# Side-chain swaps in a nanobody against ribosomal protein bS16

A lone aspartate sits among the lysines and arginines of the site examined here, on small ribosomal subunit protein bS16 from Gammaproteobacteria. All structures and outcomes below were computed, and none was measured.

Target sequence: MVKIRLARYGNKKRPFYKIVAADSRFSRDGRFIEQLGYFNPLSKDITTSLQININRIIYWKQNGAQISDRSNKLIKLFKKNKATL

Starting nanobody: EVQLVESGGGLVQAGGSLRLFCAASGFTFKDSTMAWLRQAPGKRREWVADIYILGLALYADSVKDRFTISRDNAKNTVSLQMNSLKPEDTAIYFCAREKDTSYDIYDSEEGAYDYWGQGTQVTVSS

Numbering is sequential along each chain. Every swap was made in the binder, and its contact partners are target residues. Each variant was built on and compared with the reference, the best design so far.

## K99Y and D107H

Both swaps lay in CDR3 of the starting design, which had no reliable pose. Together they were predicted to make it an inferior binder. The variant also lacked a pose, leaving no contacts to interpret.

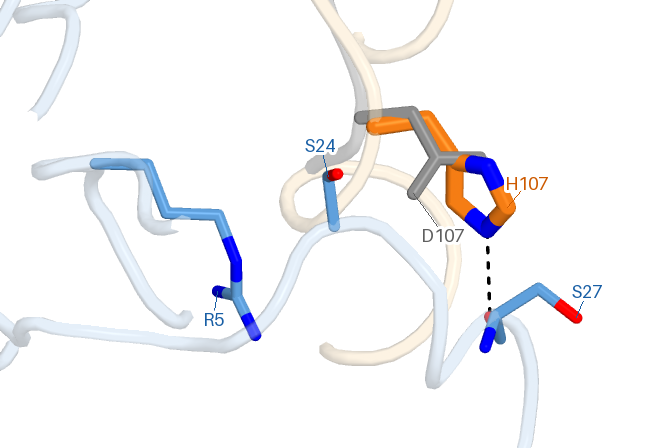
D107H near target R5, S24 and S27, with the old side chain gray, the new orange and target residues blue. Throughout, dashed lines are the polar contacts of just the one model drawn; the description keeps to bonds found in a majority of the models.

## Y59D and Y103G

These swaps replaced tyrosines in CDR2 and CDR3 whose contacts were undefined. Engineered into the reference, they greatly tightened predicted binding and were kept. D59 formed a salt bridge with K73, and G103 hydrogen-bonded to R8, backbone to backbone. Charge pairing and a closer loop approach may both have helped.

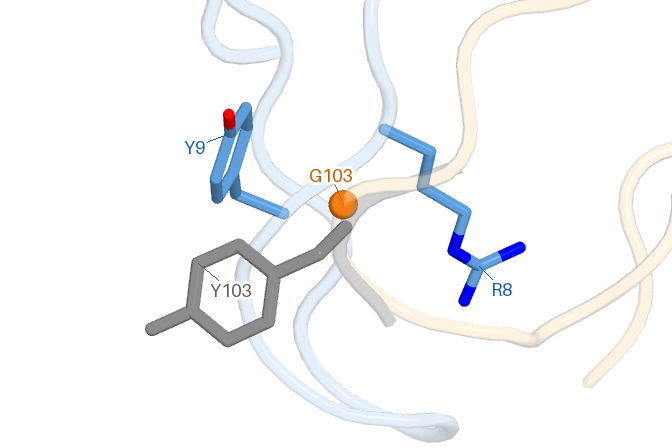
Y103G beside target R8 and Y9.

## T33Y, Y52N and Y113F

Y52 in CDR2 had rested against Y17, F39 and P41, while T33 in CDR1 grazed Y17 and Y113 in CDR3 grazed R70. Relative to the reference, the variant was expected to bind far worse. No dependable pose remained, perhaps because aromatic packing was lost, although no swap was isolated.

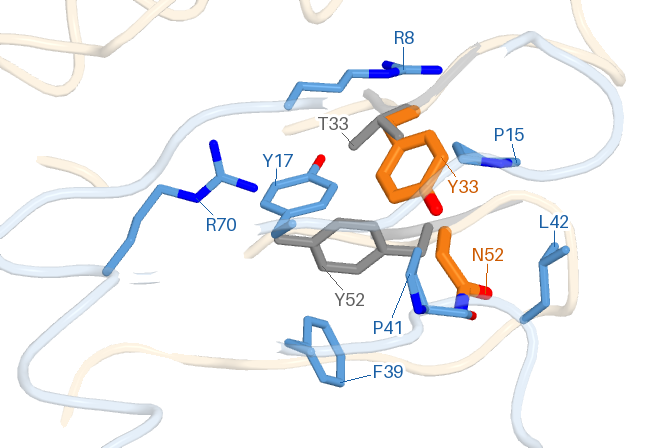
Y52N and T33Y near target Y17, F39 and P41.

## D59Y and I105V

D59 had paired with K73, and I105 in CDR3 had nestled among R5, A7, V20, A22, S27, G30 and F32. For this variant, predicted binding was lower. Y59 offered K73 only a backbone hydrogen bond, and V105 reached just R5, V20 and G30. Lost charge or thinner packing could have been responsible.

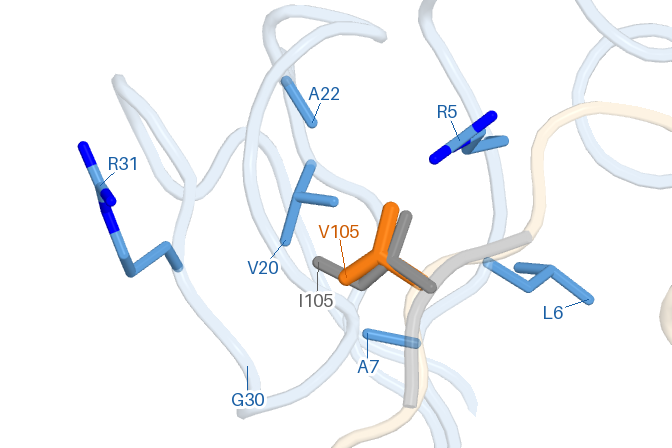
I105V among target R5, A7, V20 and A22.

## E98G and T101F

In CDR3, E98 had formed salt bridges with R8 and R70 and a hydrogen bond with Y17, while T101 brushed R8. The pair was likely a setback. G98 scarcely reached R8, and the packing of F101 against that arginine apparently could not replace the carboxylate.

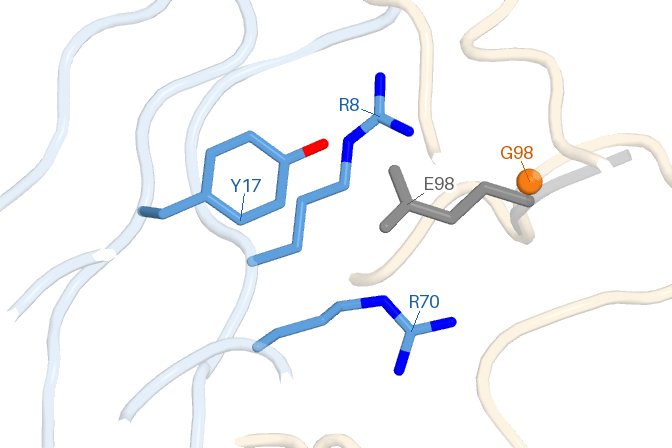
E98G beside target R8, Y17 and R70.

## E98W and E109Y

E98 had linked R8 and R70. E109, also in CDR3, had paired with R70 and hydrogen-bonded to S68 and the backbone of D69 and R70. What the swaps did to modelled binding was reduce it sharply. The pose became uncertain, plausibly because bulky neutral rings suited these arginines poorly.

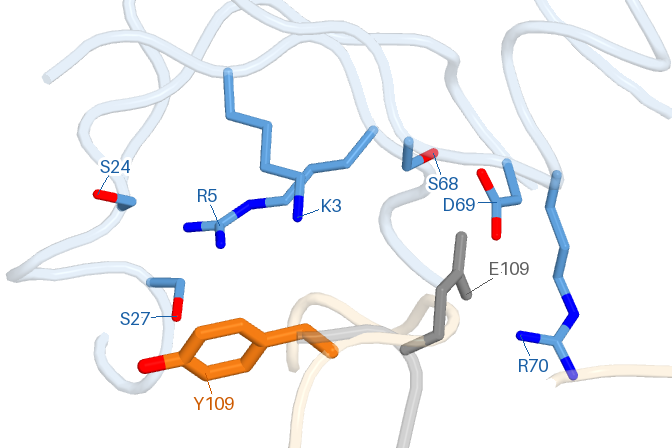
E109Y near target S68, D69 and R70.

## T101V and E109D

T101 had skimmed R8, and E109 had held S68, D69 and R70. The swaps were predicted to leave the binder on par with the reference and were not retained. V101 stayed marginal, while D109 lost the glutamate's bonds and approached the like-charged D69. Binder I105 gained packing with R31, but the contacts did not readily explain this tolerance.

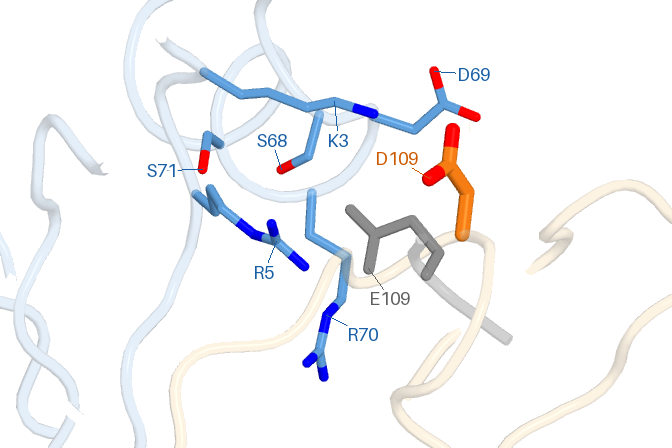
E109D beside target S68, D69 and R70.

## D59Y and E109D

The original acids had formed salt bridges with K73 and R70, respectively. Introduced together, the swaps greatly loosened predicted binding, and the binder could not be placed reliably. The shorter acid at 109 may have been tolerable only while D59 held K73.

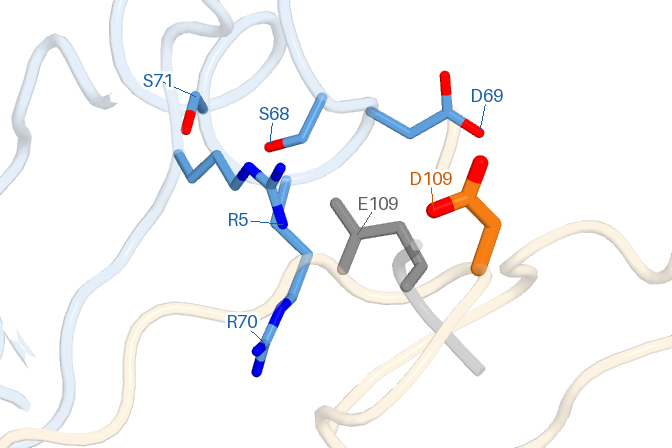
E109D near target R5, D69 and R70.

## L56F, G103E and S108Y

L56 in CDR2 had leaned on F39 and P41. In CDR3, G103 had bonded to the R8 backbone and S108 had grazed K3. This variant was predicted to bind worse than the reference. F56 kept only F39, Y108 remained peripheral, and E103 found no stable partner. A side chain at 103 may have hindered backbone pairing.

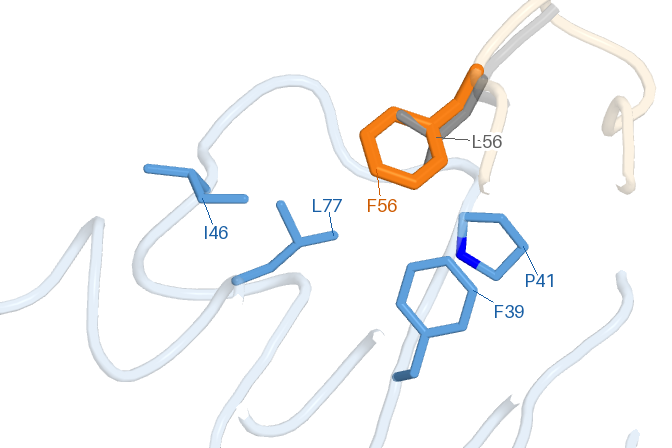
L56F beside target F39 and P41.

## Y52F, D59Y and I105V

Y52 had covered Y17, F39 and P41, D59 had paired with K73, and I105 had filled the pocket around A7 and A22. Computed binding was lower. F52 preserved the aromatic packing, but Y59 lost the salt bridge and V105 touched only R5 and S27, making those swaps the likelier causes.

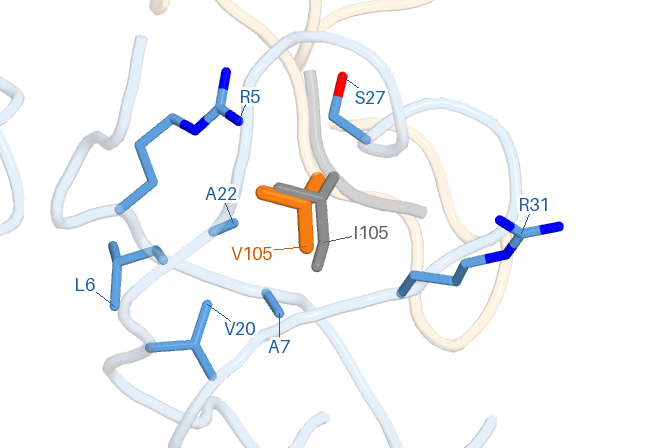
I105V among target R5, A7, A22 and S27.

## D59Y and E109Y

D59 and E109 had countered the charges of K73 and R70 on the target helix. Replacing both was likely a setback. Y59 made a backbone hydrogen bond to K73, and Y109 lay against D69 and R70. New salt bridges from binder D61, D100 and D104 apparently did not compensate.

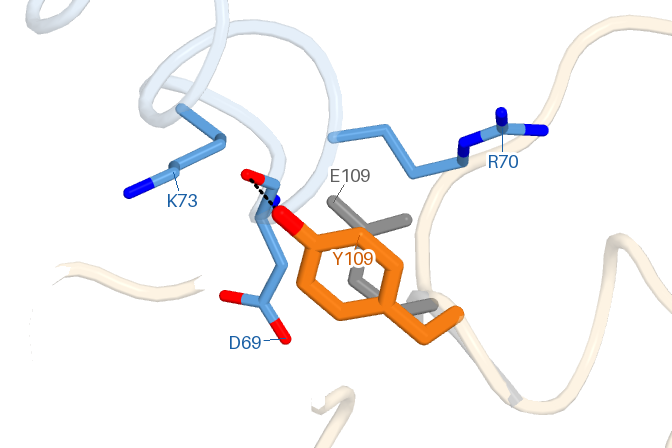
E109Y near target D69, R70 and K73, with the old binder laid onto the new pose.

## I105V and D107E

I105 had occupied its pocket, and the D107 backbone had bonded to K3. The swaps did essentially nothing to predicted binding and were not kept. V105 touched only R5 and G30, while the E107 backbone bonded to K3 and R5. Either that offset the lost packing, or valine cost little and D59Y drove the losses when those two swaps were combined.

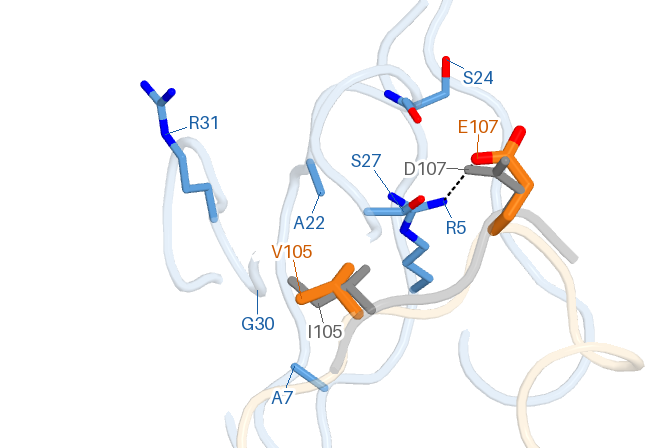
I105V and D107E near target R5, A22, S24 and G30.

## L54N and L56N

In CDR2, L54 had lain against L42, and L56 against F39 and P41. The swaps were predicted to make the binder superior, and it became the reference. N54 kept its packing and hydrogen-bonded to the L42 backbone, N56 bonded to the P41 backbone, and binder D61 gained a salt bridge with K73. The exposed backbone of this target loop seemed to suit small amides.

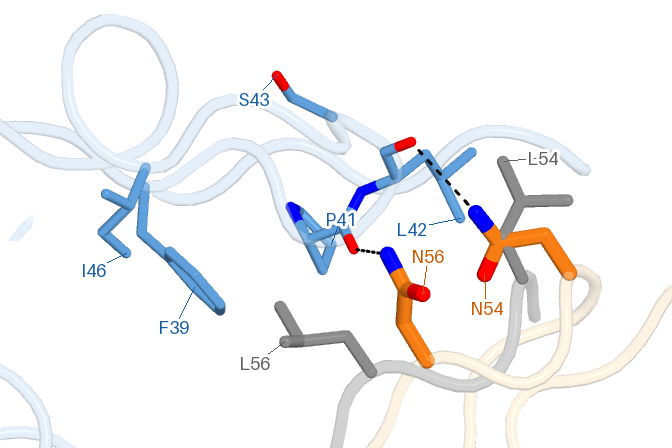
L54N and L56N along target F39, P41, L42 and S43.

## I53Q, S102I and D104V

I53 in CDR2 had contacted L42. In CDR3, S102 had skimmed R8, Y9 and G10, and D104 had paired backbones with R8. Built into the reference, the swaps tightened predicted binding and were carried forward. Q53 bonded to the K12 backbone and lay against K13 and P15, while I102 rested on Y9. These gains perhaps outweighed the backbone bond that V104 lost.

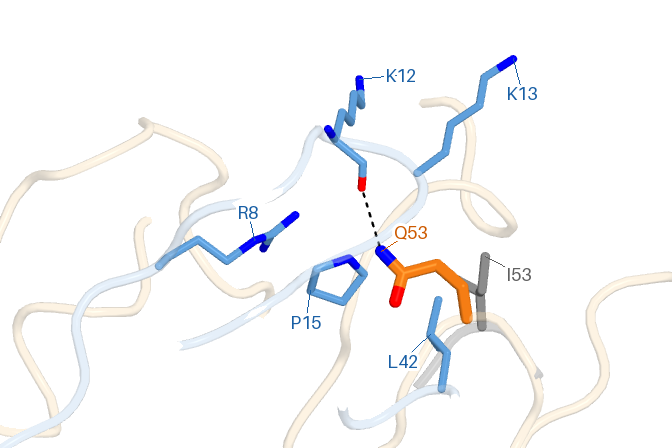
I53Q among target K12, K13, P15 and L42.

## D107E, E109D and G111A

In CDR3, D107 now had salt bridges with K3 and R5, E109 held S68 and R70, and G111 had no stable partner. The variant was expected to bind about the same and was not adopted. E107 lost its salt bridges, D109 kept S68 and R70 despite nearing D69, and A111 stayed uninvolved. A new hydrogen bond from binder Y113 to R70 may have balanced the losses.

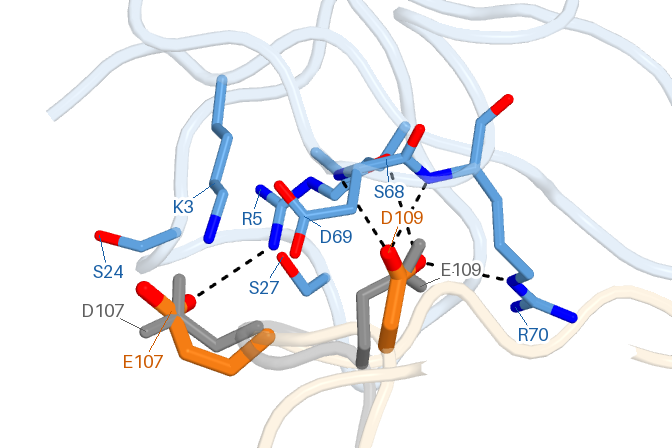
E109D and D107E near target K3, R5, D69 and R70.

## D31I, N54W and E98N

D31 in CDR1 had rested against K12 and K13, N54 had bonded to L42, and E98 had engaged R8, Y17 and R70. Expected binding was far lower, and no credible pose emerged. Removing acids from a basic surface was a plausible cause, as was the bulk of tryptophan.

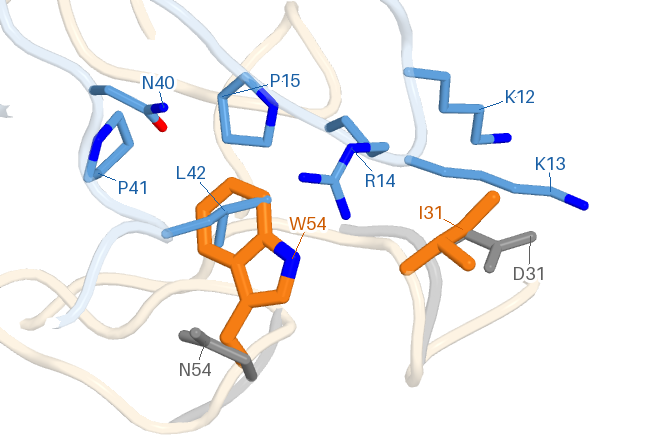
N54W and D31I near target K12, K13 and L42, with the variant laid onto the earlier design's pose.

## Q53K, E98V and V104Q

Q53 had bonded to the K12 backbone, E98 had bridged R8 and R70, and V104 had only brushed the target. The combination was likely a major setback. K53 shifted to the K13 backbone and L42, and Q104 bonded to the R8 and R28 backbones, but V98 made no lasting contact. Loss of the glutamate was the most plausible cause.

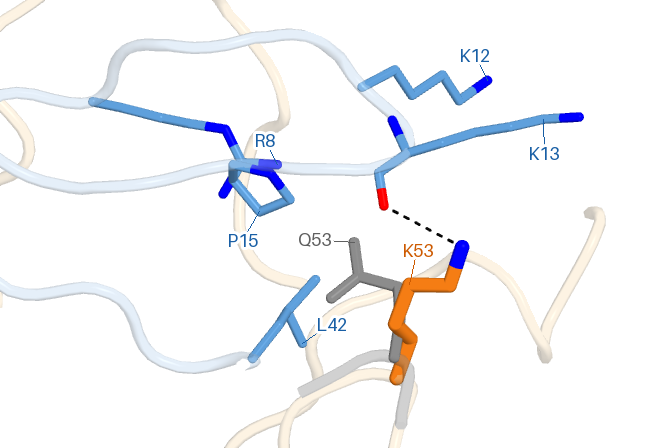
Q53K among target K12, K13, P15 and L42.

## The resulting design and what the predictions favored

The best design carried I53Q, L54N, L56N, Y59D, S102I, Y103G and D104V, and was predicted to bind far better than the start.

Final sequence: EVQLVESGGGLVQAGGSLRLFCAASGFTFKDSTMAWLRQAPGKRREWVADIYQNGNALDADSVKDRFTISRDNAKNTVSLQMNSLKPEDTAIYFCAREKDTIGVIYDSEEGAYDYWGQGTQVTVSS

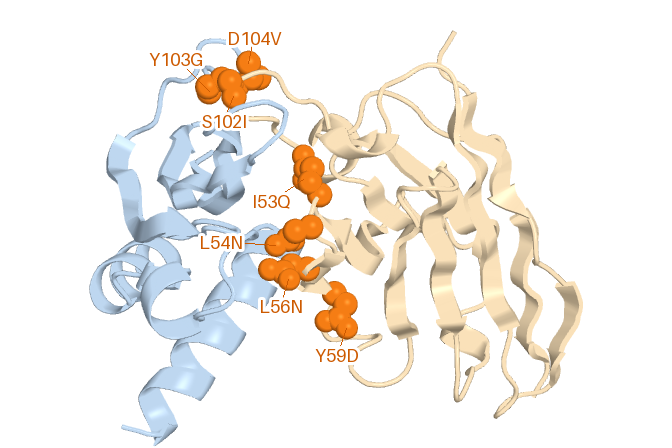
The final complex, with the target pale blue, the binder pale orange and side chains that differ from the start as orange spheres.

The predictions favored binder acids facing the target's basic residues: D59 at K73, E98 between R8 and R70, and E109 at R70. Every variant lacking an acid at one of these positions fared worse, although always alongside other swaps. Aspartate was tolerated at 109 when D59 remained.

The favored binder also had an aromatic ring at 52 against target Y17, F39 and P41, and amides at 53, 54 and 56 to meet the backbone of target loops. In CDR3, glycine at 103 lay along target R8, and a branched hydrophobic residue at 105 occupied the neighboring pocket, which isoleucine filled more fully than valine. The models argued chiefly against neutralizing those acids and, less certainly, against removing the ring at 52 or adding bulk at 54, 56 or 103.